Engineer: The target is a PTS EIIA type-4 domain-containing protein from Erysipelotrichales.

Target sequence: MKILLLSHGMFARELVNSCMFIVQNAIEIEAICLDEEGIDKFSKKLNSYLNKNKDSSILFFCDLKHGSPYNQLLINLLTNEVKDYRIISGMNLPMLLQAITMREVTKDLNEIAIKVNEAGIEGVCLDEQEE

Starting binder: MSEEDLREFERILESIRNGEDPEVVRAKIQEFWNSLDEKYGYGPNPDVTELIEELKEAIKAAKQ

The two are predicted to dock like this:
Amino acid sequence: MKILLLSHGMFARELVNSCMFIVQNAIEIEAICLDEEGIDKFSKKLNSYLNKNKDSSILFFCDLKHGSPYNQLLINLLTNEVKDYRIISGMNLPMLLQAITMREVTKDLNEIAIKVNEAGIEGVCLDEQEE
Amino acid sequence: MSEEDLREFERILESIRNGEDPEVVRAKIQEFWNSLDEKYGYGPNPDVTELIEELKEAIKAAKQ
């Protein structure tokens, strides 16, 4: 199973870098960032990735649901041969750590995506204020 | 979205329904979406997501 992160600006790249600082077996993880080169260059990089990995199971992470990276992913998937994928938005570090852990114990992408989503939600916590 | 954007989208749907060359269709789709990003920016746009789902259904129907 492969992992691709998509973001406005460098967030996806830096999230991968943070993940690699914590875990040493962070292979098959890529980031494609929408930057000053614009959406056309972003689309071409994404299409190259999808073509190269069409026979793989892929878990996609997007920073923002309905943002340009998210919508461009949906557009490129319309004309690509990728058969087994799931998309999670609102990505965070707990999600990425869970995805790396889960892919070592199962190949069921649906199960992985559910657990990753749960980890992301549980990783967002407002600490109680002590009085 | 403007009425002009929606008319352009409808022309793309007709191109799909009429069985135009898939490579031509793909280029039209990308060009249209580039224009929407330019007009409306990169932030959340659920209306664009909805149009993408309509394209998906049209492509699926055209293969039958």

All structures and binding effects here are computed, not measured.

The first variant puts leucine in place of both Ile29 and Ile52 in the binder. Ile29 grazes the target's Ile75, while Ile52 rests against its Asn71, Leu74, Ile75 and Leu78. What happens?

Analyst: It ranks worse, so the starting design remains the current lead. Leu29 makes no steady contact, and binder positions 52 and 59 both lose the target's Leu78. Leucine is as large as isoleucine, so branching probably matters at one or both sites.

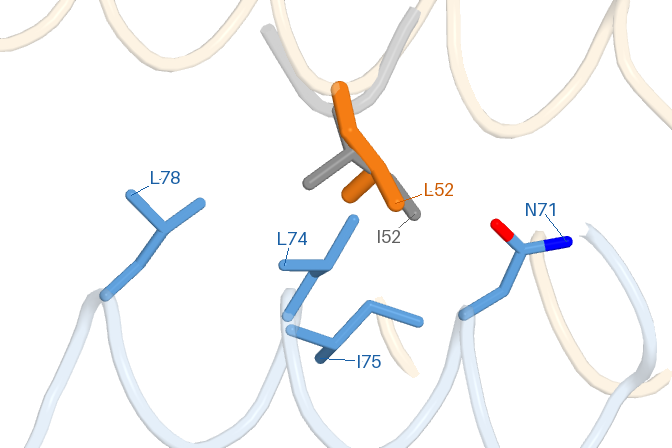
Leucine (orange) in place of Ile52 (gray), with target Asn71, Leu74, Ile75 and Leu78 (blue). The close-ups each come from a single predicted structure, whose polar contacts are dashed; the discussion ignores those that don't recur across predictions.

Engineer: What about leucine in place of Asp37 and histidine in place of Tyr42? Asp37 hydrogen-bonds to target Ser68, and Tyr42 contacts target His8, Leu34 and Ser68.

Analyst: This is predicted to bind better and becomes the current lead. Leu37 meets target Ile39, His42 keeps tyrosine's partners with a side-chain hydrogen bond to Ser68, and the binder's Trp33 gains packing. Either the nonpolar contact or the new bond could be responsible.

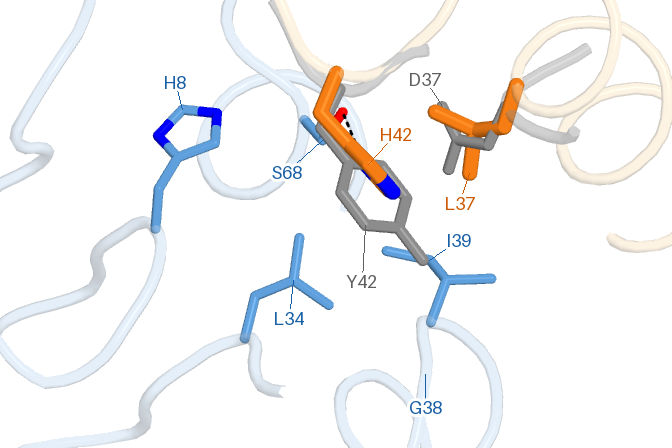
Histidine in place of Tyr42 and leucine in place of Asp37, with target His8, Leu34, Ile39 and Ser68.

Engineer: Next is lysine in place of Trp33, with tyrosine in place of His42, which bonds to target Ser68. Trp33 covers target Ser68, Asn71 and Ile75 and bonds to Gln72.

Analyst: The variant ranks far worse, with no reliable bound arrangement. Replacing a large ring with an unpartnered charge may be costly, but there are no contacts to confirm that.

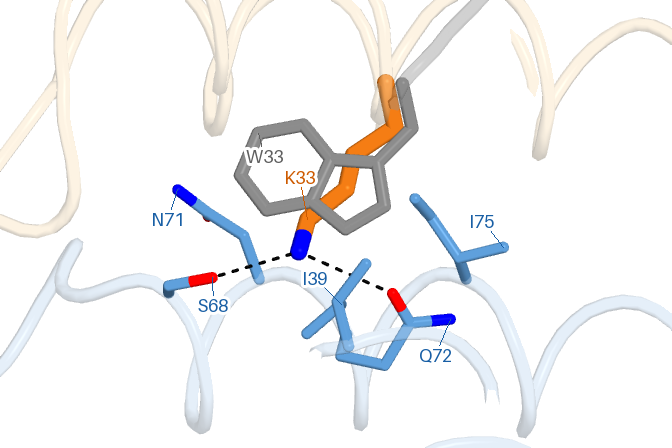
Lysine in place of Trp33, with target Ser68, Asn71, Gln72 and Ile75.

Engineer: And leucine in place of that same Trp33, plus leucine in place of Pro44, which lies against target Leu64 and His66?

Analyst: Those edits are expected to hurt. On the target, Leu33 reaches only Ile75 and Leu44 only Leu64. Hydrophobicity alone apparently cannot replace the fit of the two rings.

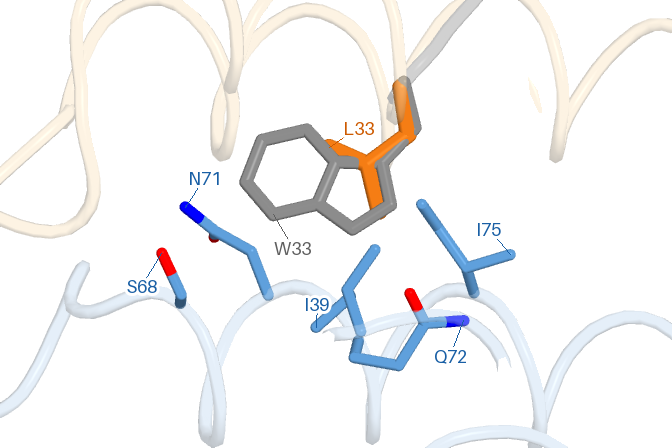
Leucine in place of Trp33, near target Ser68, Asn71, Gln72 and Ile75.

Engineer: How about tyrosine in place of Gln30 and glutamine in place of Thr49? Gln30 hydrogen-bonds to target Ser43 and Gln72, and Thr49 to target His66 and Asn71.

Analyst: Predicted binding is far worse, and the binder cannot be placed with confidence. Larger side chains may disrupt these polar contacts, though either edit could dominate.

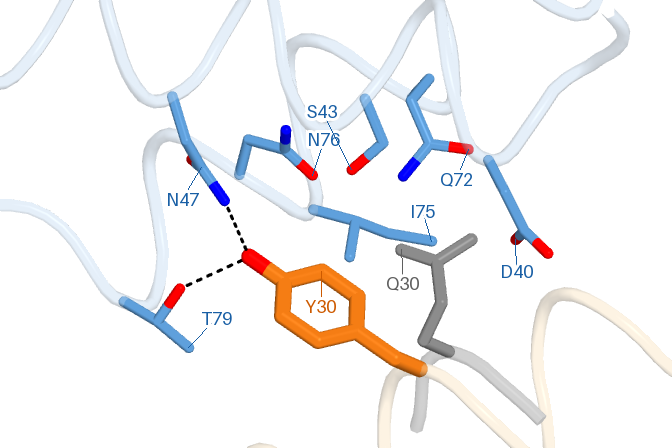
Tyrosine in place of Gln30, with target Ser43, Gln72 and Ile75.

Engineer: Take threonine in place of His42 and isoleucine in place of Val48. His42 contacts target His8, Leu34 and Ser68, and Val48 touches target Asn71.

Analyst: That ranks worse. Both positions keep their partners, but Thr42 bonds to Ser68 only through its backbone. Losing histidine's side-chain bond may matter, as may the added bulk at 48.

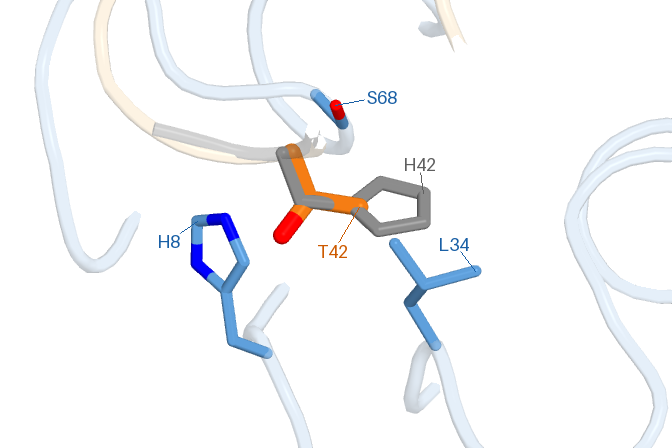
Threonine in place of His42, with target His8, Leu34 and Ser68.

Engineer: What of leucine in place of Pro46 and asparagine in place of Leu55? The old residues rest on target His66 and Leu78, respectively.

Analyst: The pair is expected to hurt badly, and no trustworthy complex emerges. Proline may shape the start of the binder's third helix, while polar asparagine seems a poor partner for Leu78.

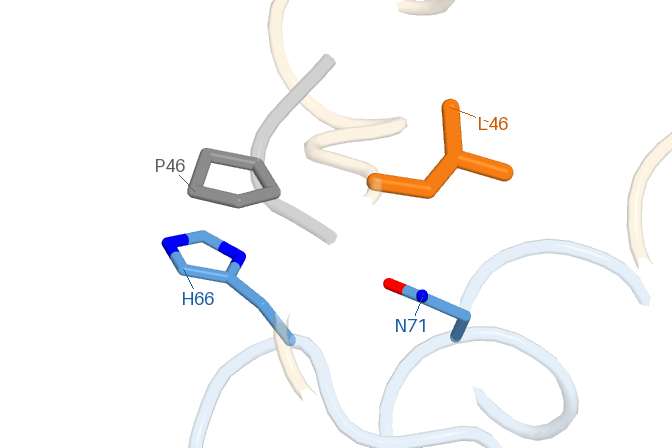
Leucine in place of Pro46, with target His66 and Asn71.

Engineer: Suppose leucine in place of Pro46 comes instead with alanine in place of Ile29, which now sits against target Ile75.

Analyst: This also ranks far worse. Leu46 still meets target His66, but Ala29 has no stable contact. Lost packing and lost rigidity are both plausible causes, and neither is isolated.

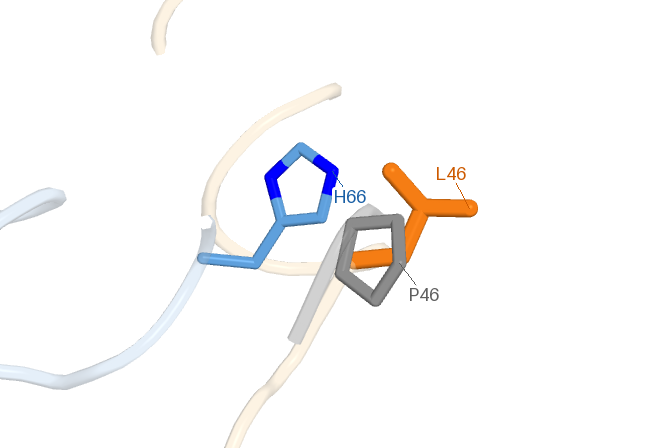
Leucine in place of Pro46, beside target His66.

Engineer: Now consider lysine in place of Trp33 with aspartate in place of Leu37. Trp33 spans target Ser68, Asn71, Gln72 and Ile75, and Leu37 touches target Ile39.

Analyst: It ranks better, and both edits enter the current lead. Lys33 hydrogen-bonds to target Ser68 and Gln72 and lies along Asn71 and Ile75. Asp37 also bonds to Ser68, although His42 loses bonds there. One helical turn from Lys33, aspartate may balance its charge. The earlier lysine variant lacked that partner, but it also differed at 42.

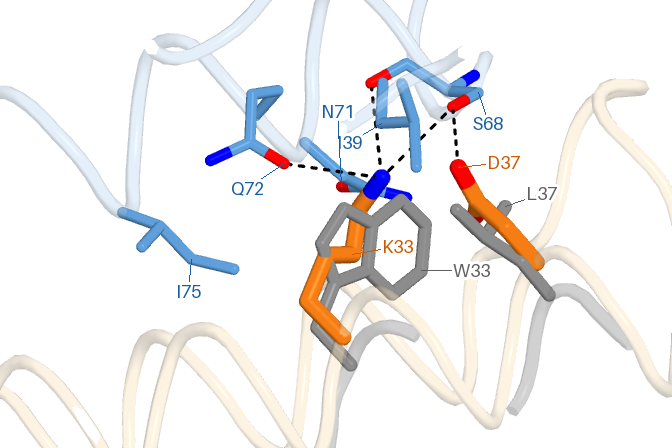
Lysine in place of Trp33 and aspartate in place of Leu37, with target Ile39, Ser68 and Gln72.

Engineer: What follows from tyrosine in place of Arg26 and valine in place of Ile59? The originals touch target Thr79 and Leu78, respectively.

Analyst: Predicted binding is about the same, so the current lead stays. Tyr26 reaches both target residues and Val59 keeps Leu78, but some contacts with target Ser43 and Asn71 disappear elsewhere. Gains and losses may cancel.

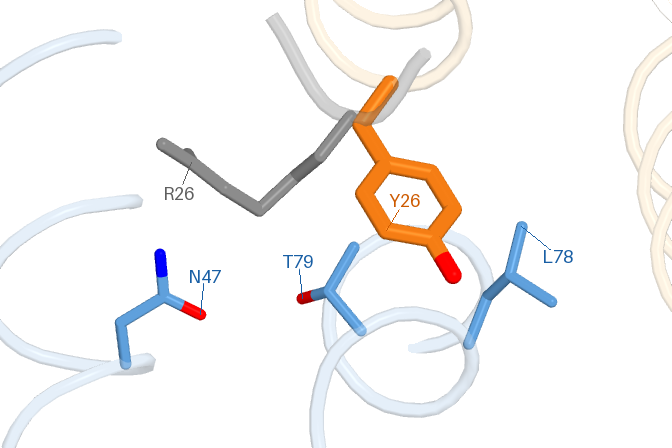
Tyrosine in place of Arg26, with target Leu78 and Thr79.

Engineer: And leucine in place of Asn45, with tyrosine in place of Leu55? Asn45's backbone bonds to target His66 and Asn71, while Leu55 now only brushes target Leu78.

Analyst: The ranking hardly moves, and neither edit is kept. Leu45 preserves those bonds, presumably because they need no particular side chain. Tyr55 settles against Leu78 as the binder's Ile59 loses it.

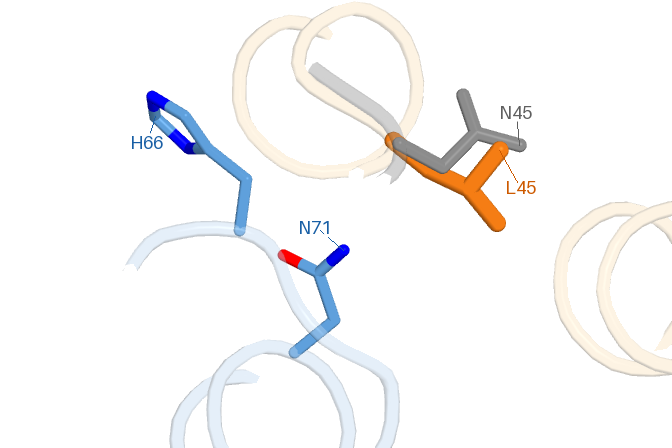
Leucine in place of Asn45, with target His66 and Asn71.

Engineer: Then histidine in place of Asn45 and serine in place of Val48, both of which contact target Asn71?

Analyst: That is predicted to bind worse. His45 keeps the backbone bond to target His66 but loses Asn71, which Ser48 scarcely reaches. A looser hold on Asn71 is a likely reason.

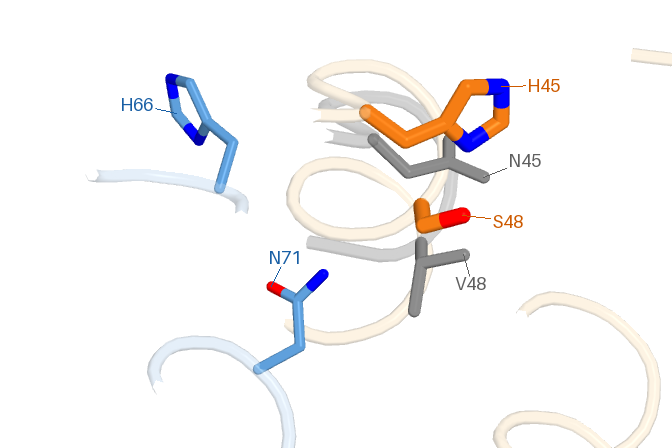
Histidine in place of Asn45 and serine in place of Val48, with target His66 and Asn71.

Engineer: How does histidine in place of Pro44 fare with leucine in place of Pro46? Both prolines touch target His66, and Pro44 also meets target Leu64.

Analyst: It ranks worse. Both replacements retain His66, but His44 loses Leu64. The prolines may also hold the loop and the adjoining helix in a suitable shape.

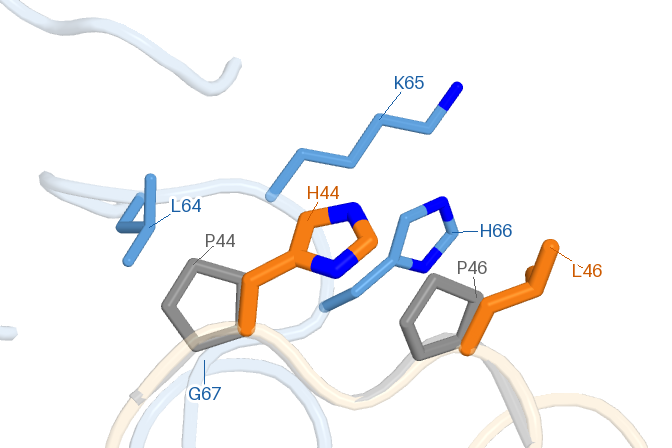
Histidine in place of Pro44 and leucine in place of Pro46, with target Leu64 and His66.

Engineer: Consider threonine in place of Lys33 and asparagine in place of Asp37. Both originals bond to target Ser68, and Lys33 also contacts target Asn71, Gln72 and Ile75.

Analyst: These edits are expected to hurt. Asn37 still bonds to Ser68, but Thr33 retains only Ile75. Threonine is probably too short to span this patch, and any charge pairing between 33 and 37 is gone.

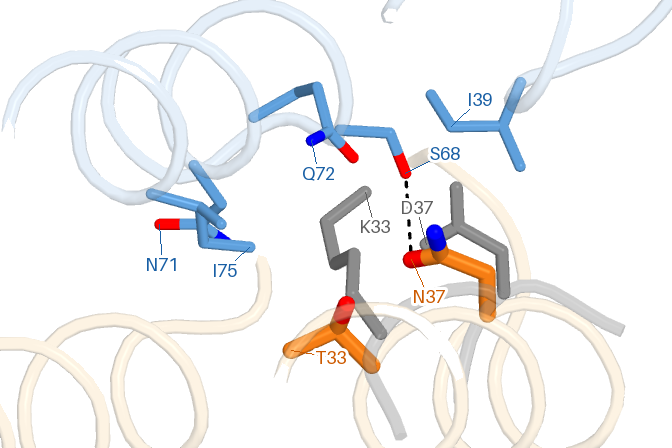
Threonine in place of Lys33 and asparagine in place of Asp37, with target Ser68, Gln72 and Ile75.

Engineer: What about serine in place of Asn45 and tyrosine in place of Glu53? Asn45 makes backbone bonds to target His66 and Asn71, and Glu53 skims target Leu74.

Analyst: The variant is predicted to bind better and becomes the current lead. Ser45 keeps the same bonds, and Tyr53 only grazes target Tyr70 and Leu74. The contacts do not explain the gain.

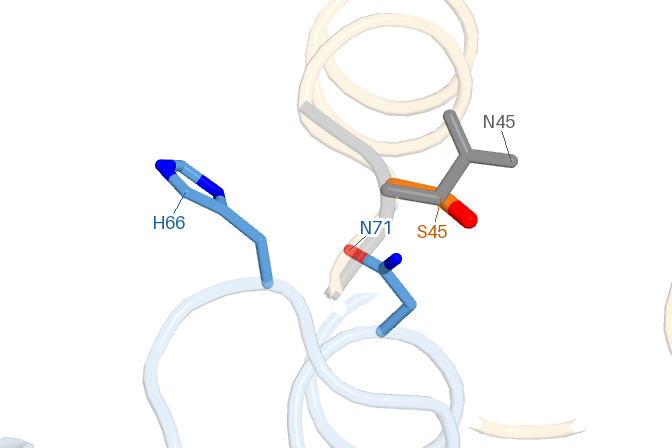
Serine in place of Asn45, with target His66 and Asn71.

Engineer: Next, leucine in place of Ile29 and methionine in place of Ile52. Both isoleucines touch target Ile75, and Ile52 also meets target Asn71, Leu74 and Leu78.

Analyst: Predicted binding is worse. Leu29 hardly reaches Ile75, and Met52 loses Asn71 and Leu78. Isoleucine's shape again seems to fit better, though these two positions change together.

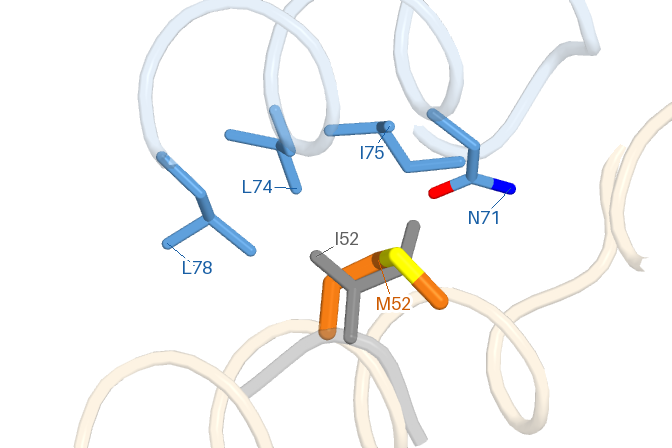
Methionine in place of Ile52, with target Asn71, Leu74, Ile75 and Leu78.

Engineer: And serine in place of Lys33, with asparagine in place of Ser45? Lys33 contacts target Ser68, Asn71, Gln72 and Ile75, and Ser45's backbone bonds to target His66 and Asn71.

Analyst: It ranks worse. Asn45 preserves the backbone bonds, but Ser33 makes only a bond to Gln72. Lost reach is a plausible cause, although the reversal at 45 may contribute.

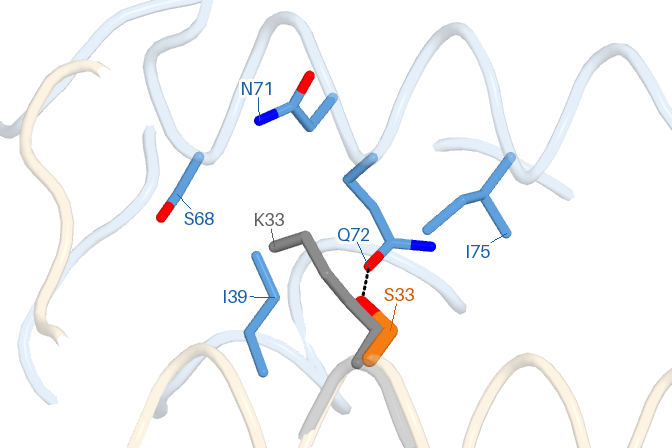
Serine in place of Lys33, with target Ser68, Asn71, Gln72 and Ile75.

Engineer: Which design is best overall?

Analyst: The current lead, which ranks far better than the start and has a confidently predicted interface. It carries lysine in place of Trp33, histidine in place of Tyr42, serine in place of Asn45 and tyrosine in place of Glu53.

Final binder: MSEEDLREFERILESIRNGEDPEVVRAKIQEFKNSLDEKYGHGPSPDVTELIYELKEAIKAAKQ

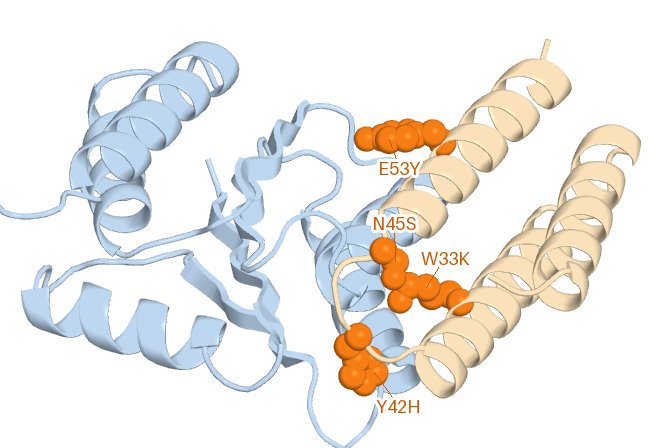
The final complex, with the target pale blue, the binder pale orange and side chains that differ from the start as orange spheres.

Engineer: So what does this target want from a binder?

Analyst: The predictions favor a long side chain at binder position 33, spanning the target from Ser68 to Ile75, with lysine doing best alongside Asp37 and His42. They favor keeping the binder's Gln30 and Thr49 for hydrogen bonds, Pro44 and Pro46 against target His66, Val48 against target Asn71, and isoleucines at 29 and 52 on the nonpolar patch around target Ile75. Binder position 45 bonds through its backbone, and serine there is favored together with Tyr53. Positions 26 and 59 appear more tolerant.

Because the edits come in pairs, individual preferences are inferences. Still, the predictions argue against shortening position 33, replacing the prolines or those isoleucines, enlarging 30 and 49 together, or putting small polar residues at 48 or 55.